# Nanobody changes at the strand face of a PLAT domain

Target, a PLAT domain-containing protein from birds (Neognathae): MPTAARSFLVTLYTGSRWNAGTKVEVFLQLIGQHGRSKFRCLWHQPSPAFQRGSIDCFLITTTRKLGDIRSFRVRLNNDGKSPTWFLSRAEVEDISTRKAWFFLCRKWLFLDENIEAAFKIFLPPLGYT

Starting nanobody (VHH): QVQLQESGGGLVQAGGSLRLSCAVSGSSVSSYNMGWYRQAPGKQREFVASIYRQGVTAYRDSVKGRFTISRDNAKNTVYLQMNSLKPEDTAVYYCNAYPRLGSDGRRGPDYWGQGTQVTVSS

Predicted structure:
Amino acid sequence: MPTAARSFLVTLYTGSRWNAGTKVEVFLQLIGQHGRSKFRCLWHQPSPAFQRGSIDCFLITTTRKLGDIRSFRVRLNNDGKSPTWFLSRAEVEDISTRKAWFFLCRKWLFLDENIEAAFKIFLPPLGYT
Amino acid sequence: QVQLQESGGGLVQAGGSLRLSCAVSGSSVSSYNMGWYRQAPGKQREFVASIYRQGVTAYRDSVKGRFTISRDNAKNTVYLQMNSLKPEDTAVYYCNAYPRLGSDGRRGPDYWGQGTQVTVSS
């Protein structure tokens, strides 16, 4: 079990619609019952994130206590071309407890969007142990 | 059915290194989130390291910088490289295969290996 910091695995599913992906920087903030993470720029190598139909996975670590996740906020860097991104769905998992939250988005996201959790997924505990 | 076989444990002096392997059979290693856990006598099993999609990794704070988890999809194997070993790292190390969420928000069961003993002498 991580000792002080909490880590969340964030999985983002870009839709397969025409032009669903985005090339601008995407920033994400987790929002929980007790606090919010800082905004984190989501990127990875070698492949660009958020291509049409892609599944992109990120580890977000926070020293701040969040409690159960309620929502996340997304900001797209504005390149002056009205950037959009079709987010099909998302998952957030607290890797220490395996608590997870499912987000049914299925919409075009613009510059600054808040996405509420659809339901909490309870998974068997890791056996402690 | 998925089976996990750990190997590479043994006795090593403090400051030394070991590389653990977890061979996966019955399914592709790429279909799971993979992890290493450990259990010392009289203690609860504890998280050590995990590897996710796209090579995203996570570590227990006490092993960060010393341990590295990796995955070789062609060999269907997960590794734990353990450097700068300390007596506190002495434990049985277990490989875990943890299925990802399905599109309906559900998961199947975990799979565990039998464990491999790591003993670090001072």

Residues are numbered sequentially along each chain, without an antibody numbering scheme. None of these nanobodies has been made or assayed, and all structures and binding effects are computational predictions.

The site lies mainly on the target's strands and has two parts. Target Leu9, Ile55, Cys57 and Leu59 form a nonpolar patch, bordered by His44 and Asp56, which meets the binder's CDR2. Target Arg89, Glu91, Glu93 and Arg98 form a charged region beside CDR3. Each candidate is built on and compared with the template, the best design up to that point.

## CDR2 on the nonpolar patch

Against the template, Y52M likely loses on predicted binding by a wide margin. Binder Tyr52 packs against target Leu9, whereas the methionine candidate cannot be placed on the target with confidence. Methionine is also hydrophobic, so the loss suggests that the broad, rigid shape of the ring matters.

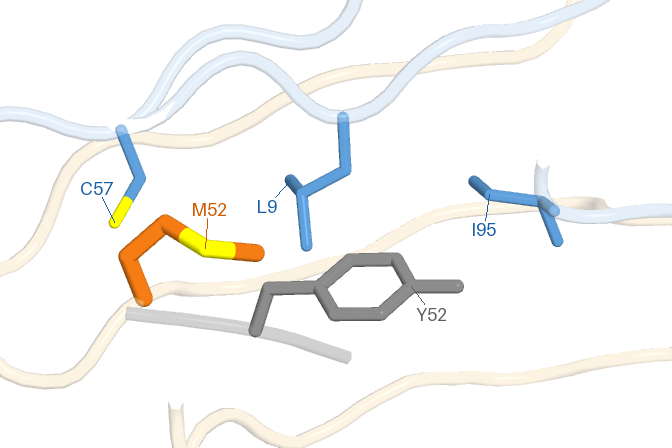
Y52M beside target Leu9, Cys57 and Ile95, with the old side chain gray, the new one orange and target residues blue. Only one of the repeated predictions is pictured each time, with dashes for its possible hydrogen bonds; a bond that most other predictions lack is treated as absent in the text.

For R53Y, the predicted verdict is detrimental. Binder Arg53 lies against target Ile55 and Cys57, and tyrosine touches the same pair, so the contacts alone do not explain the loss. An aromatic ring may fit there less well than arginine's aliphatic stem.

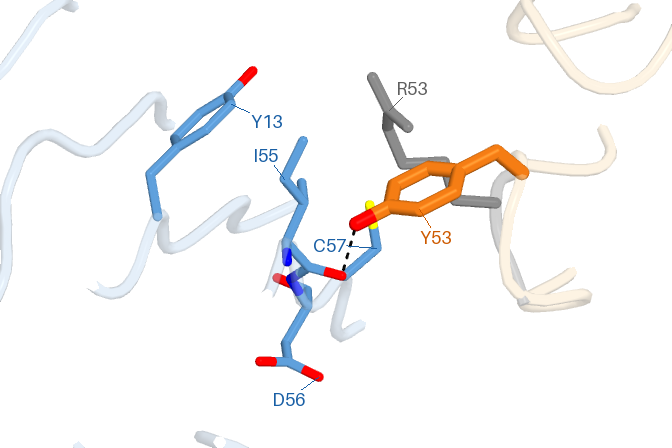
R53Y with target Tyr13, Ile55, Asp56 and Cys57.

## The CDR3 tip and the edge of the Ile55–Cys57 strand

The S103P candidate is predicted to be about as good a binder as the template. Serine and proline both merely graze target Arg89 and Phe102. The loop apparently tolerates proline's restricted backbone without profiting from it, and the template is unchanged.

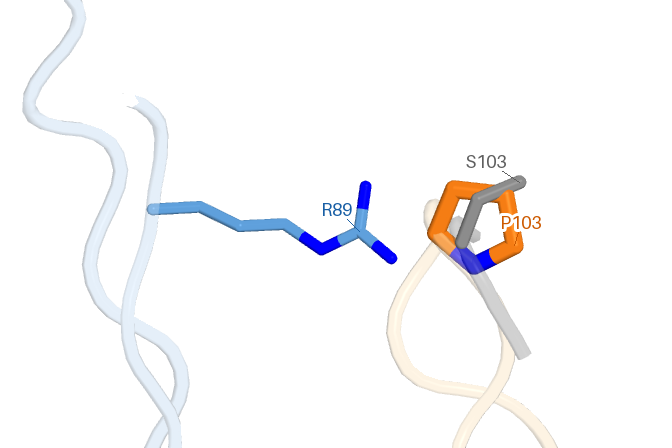
S103P beside target Arg89.

When Q54N+G105P is applied, binding is expected to weaken sharply. Binder Gln54 hydrogen-bonds to target His44 and Asp56 and to the backbone of Ile55 and Cys57, while binder Gly105 only brushes target Phe102 and Ile121. The candidate has no reliable bound model. Asparagine, one methylene shorter, may fall short of those partners, or proline may distort CDR3; the two effects cannot be separated.

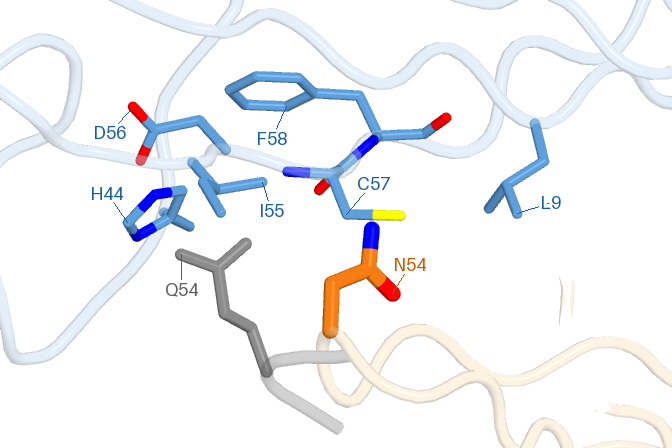
Q54N overlaid on the template's pose, with target His44, Ile55, Asp56 and Cys57.

## CDR3 over the charged region

R107H+D110L is predicted to lose heavily to the template. Binder Arg107 forms a salt bridge with target Glu93 and rests on Leu123, and binder Asp110 pairs with target Arg98. With a shorter, mostly neutral histidine and a nonpolar leucine, the binding mode becomes uncertain. Removing both charge pairs is a plausible cause, though neither change can be singled out.

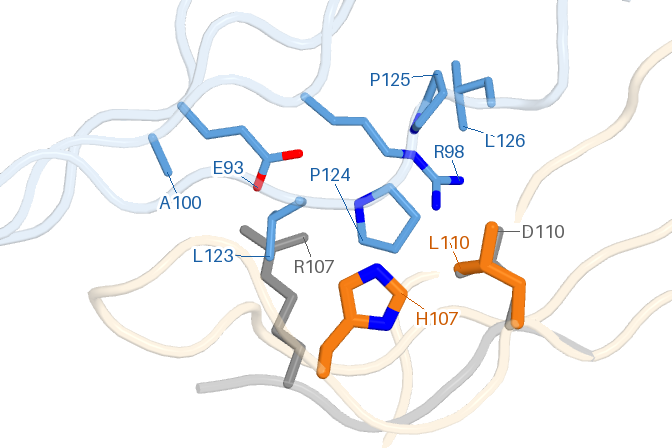
R107H+D110L overlaid on the template's pose, near target Glu93, Arg98 and Leu123.

L101G is predicted to be beneficial. Binder Leu101 packs against target Glu91 and Ile121, while glycine makes only glancing contact with Tyr13 and Glu91. Binder Arg107 gains a salt bridge to Glu91 but leaves Leu123, and binder Gln54 loses its hydrogen bond to target His44. Taking a greasy side chain away from a carboxylate may free that charge for a better partner. L101G enters the template.

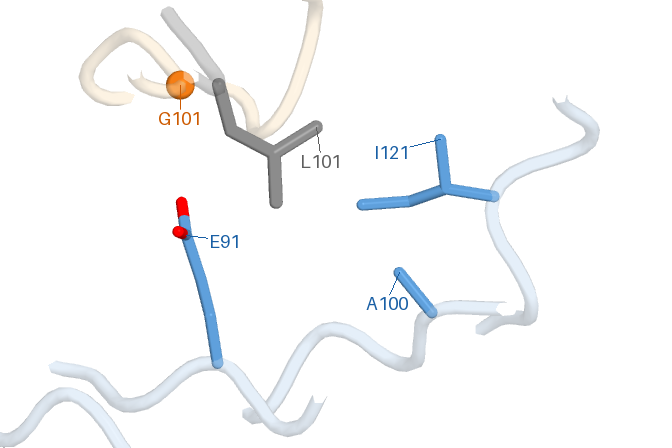
L101G with target Glu91, Ala100 and Ile121.

## The strand edge and the surface around target Phe119

The Q54V candidate is expected to be a far worse binder than the template. Binder Gln54 still rests on target His44 and hydrogen-bonds to the backbone of Ile55 and Cys57. Valine has no polar side-chain group to make such bonds, and no dependable complex emerges. This single change suggests that the glutamine anchors CDR2 to the strand edge.

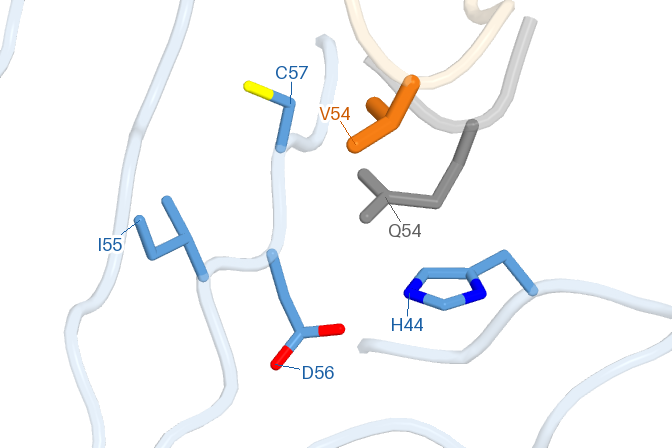
Q54V overlaid on the template's pose, with target His44, Ile55, Asp56 and Cys57.

With S103P+D104I, the modelled binding strengthens. Binder Asp104 scarcely reaches target Phe102 and Phe119, whereas isoleucine packs against target Arg89, Leu104 and Phe119. Binder Pro103 only skims Arg89. Elsewhere, binder Val56 gains contact with target Leu59, Tyr98 hydrogen-bonds to target Glu93, and the Gly102 backbone bonds to target Arg89. The binder gives up the hydrogen bonds from Tyr37 and Asn96 to target Arg98, along with the salt bridge from Arg107 to target Glu91.

Because S103P alone was neutral on the earlier template, the isoleucine is the likelier contributor, perhaps by suiting a largely nonpolar surface. It is not examined alone, however, and both changes are carried forward.

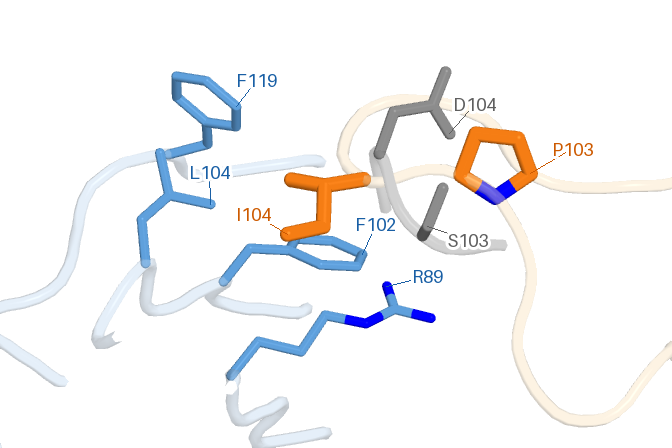
S103P+D104I with target Arg89, Phe102, Leu104 and Phe119.

## CDR3 along target Arg89 to Arg98

Against the template, Y98W is predicted to lose on binding. Binder Tyr98 hydrogen-bonds to target Glu93 and packs against both Glu93 and Arg98. Tryptophan retains only the Arg98 contact, although binder Asn96 recovers its hydrogen bond to that arginine. The tyrosine hydroxyl appears to reach the carboxylate in a way the larger indole does not.

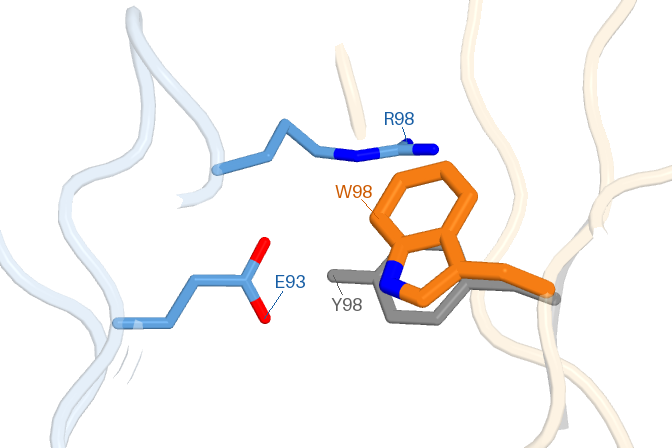
Y98W with target Glu93 and Arg98.

The predicted effect of G101E is inconsequential. Glycine grazes target Tyr13 and glutamate grazes Ile55. The candidate loses the binder Val56 contact with target Leu59, the binder Gly102 bond to target Arg89 and the binder Ile104 contact with target Leu104, so the contacts do not account for the tie. Since glutamate is tolerated, leucine's earlier disadvantage probably involves more than size. The template keeps glycine.

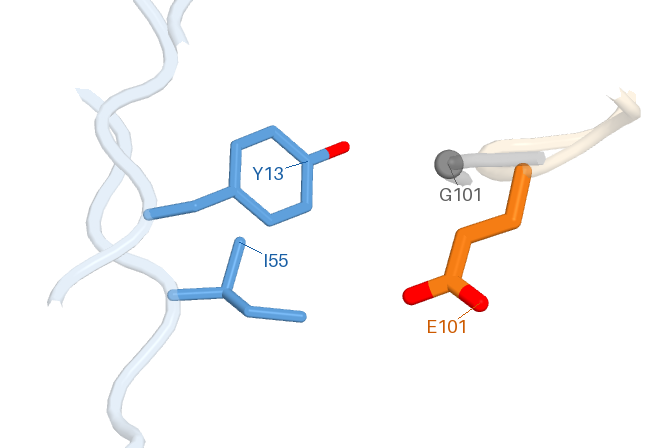
G101E with target Tyr13 and Ile55.

The D110R candidate is modelled as a much worse binder than the template. Binder Asp110 forms a salt bridge with target Arg98, and the arginine version yields no trustworthy pose. Reversing the charge would replace attraction with repulsion. Together with the earlier candidate containing D110L, this points to a need for an acidic side chain.

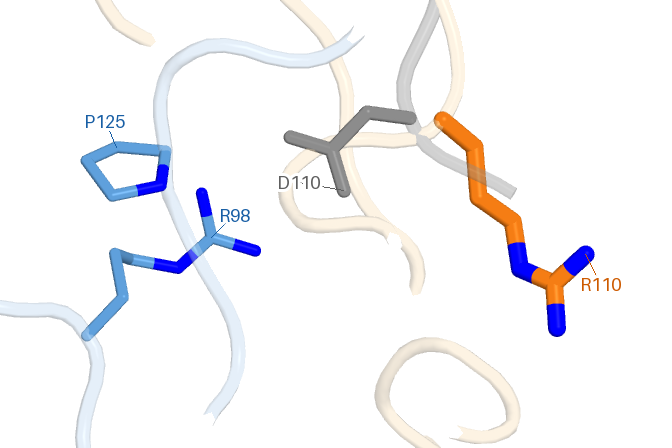
D110R overlaid on the template's pose, with target Arg98 and Pro125.

## CDR2 around target Cys57

When R53Y is applied to the current template, binding is expected to weaken greatly. Binder Arg53 still lies on target Ile55 and Cys57, but this time the tyrosine candidate's placement is unresolved. Losses in two backgrounds support the inference that the ring is a poor fit.

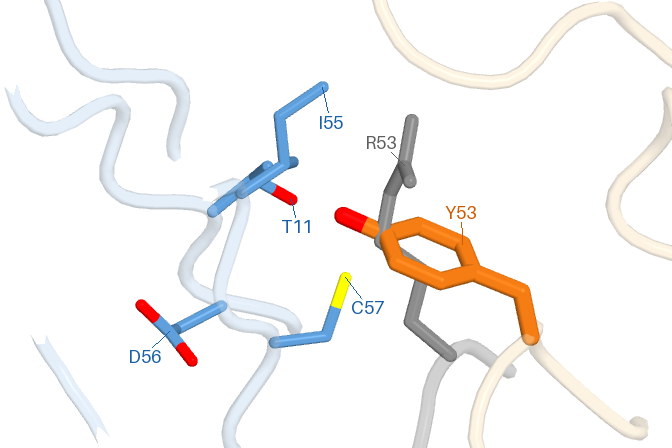
R53Y with target Thr11, Ile55, Asp56 and Cys57.

Against the template, Y52V loses on computed binding by a large margin. Binder Tyr52 now spans target Leu9 and Ile95, and with valine the model finds no convincing arrangement. A short, branched side chain probably cannot cover both. As with methionine, hydrophobicity alone seems insufficient.

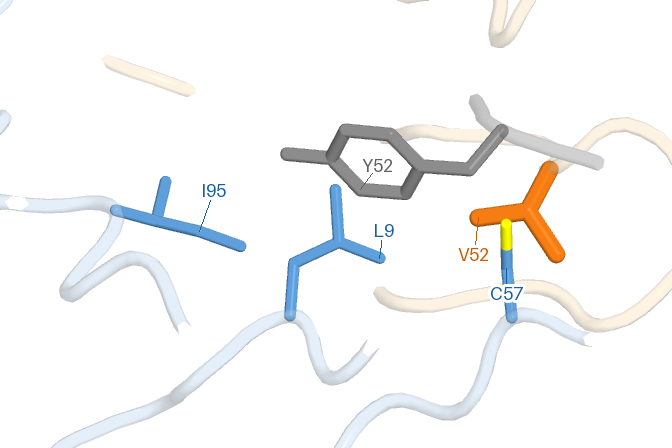
Y52V with target Leu9, Cys57 and Ile95.

V56M is predicted to be strongly detrimental. Binder Val56 sits against target Cys57 and Leu59, while the methionine candidate lacks a well-defined binding mode. The longer, more flexible side chain may crowd a space that compact valine already fills.

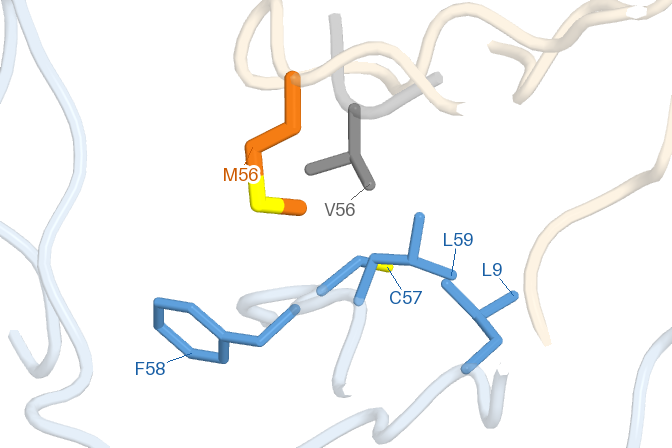
V56M with target Leu9, Cys57, Phe58 and Leu59.

The R53L candidate is predicted to be a better binder than the template. Leucine packs against target Ile55 and Cys57, as arginine does, but brings no charge to these nonpolar residues. Binder Tyr52 gains contact with target Cys57, Gln54 regains its hydrogen bond to target His44, and the Gly101 backbone bonds to target Arg89. In exchange, binder Val56 leaves target Leu59, and binder Ile104 leaves target Arg89 and Leu104. Taken with the tyrosine results, this suggests a preference for an uncharged aliphatic side chain. R53L is retained.

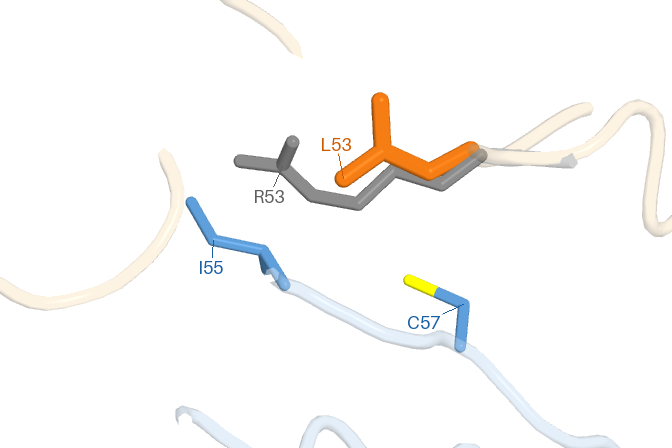
R53L with target Ile55 and Cys57.

## The resulting complex

The best design overall carries R53L+L101G+S103P+D104I. It is predicted to bind far better than the starting nanobody, and its interface is modelled with confidence.

Final nanobody: QVQLQESGGGLVQAGGSLRLSCAVSGSSVSSYNMGWYRQAPGKQREFVASIYLQGVTAYRDSVKGRFTISRDNAKNTVYLQMNSLKPEDTAVYYCNAYPRGGPIGRRGPDYWGQGTQVTVSS

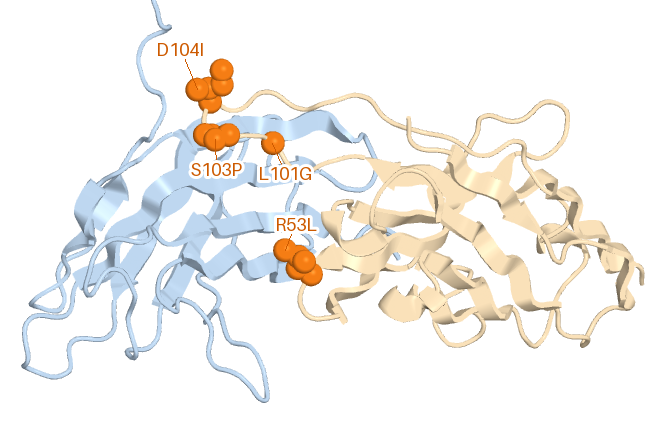
The whole final complex, with the target pale blue, the binder pale orange and side chains that differ from the start shown as orange spheres.

## What the target asks of a binder

On the nonpolar patch, the predictions favor closely fitted CDR2 side chains: a tyrosine ring at binder position 52 over target Leu9, Cys57 and Ile95, an aliphatic leucine at 53 on Ile55 and Cys57, and a compact valine at 56 on Cys57. Binder Gln54 supplies the hydrogen bonds to target His44 and the strand backbone. Binder Phe47 and Ala58, neither of them varied, add packing on target Ile95 and Leu59, respectively.

In the charged region, the predictions favor complementary polar groups. Binder Asp110 pairs with target Arg98, and binder Tyr98 hydrogen-bonds to target Glu93. Binder Arg107, varied only alongside Asp110, bridges target Glu91 and Glu93 despite lying near the like-charged Arg98. The backbones of binder Gly101 and Gly102 bond to target Arg89, with Gly101 also reaching Glu91. Binder Pro103 and Ile104 are favored as a pair, although neither is a main contact in the final model.

The models disfavor methionine or valine at binder position 52, tyrosine at 53, valine at 54, methionine at 56, tryptophan at 98, leucine at 101 and a positive charge at 110.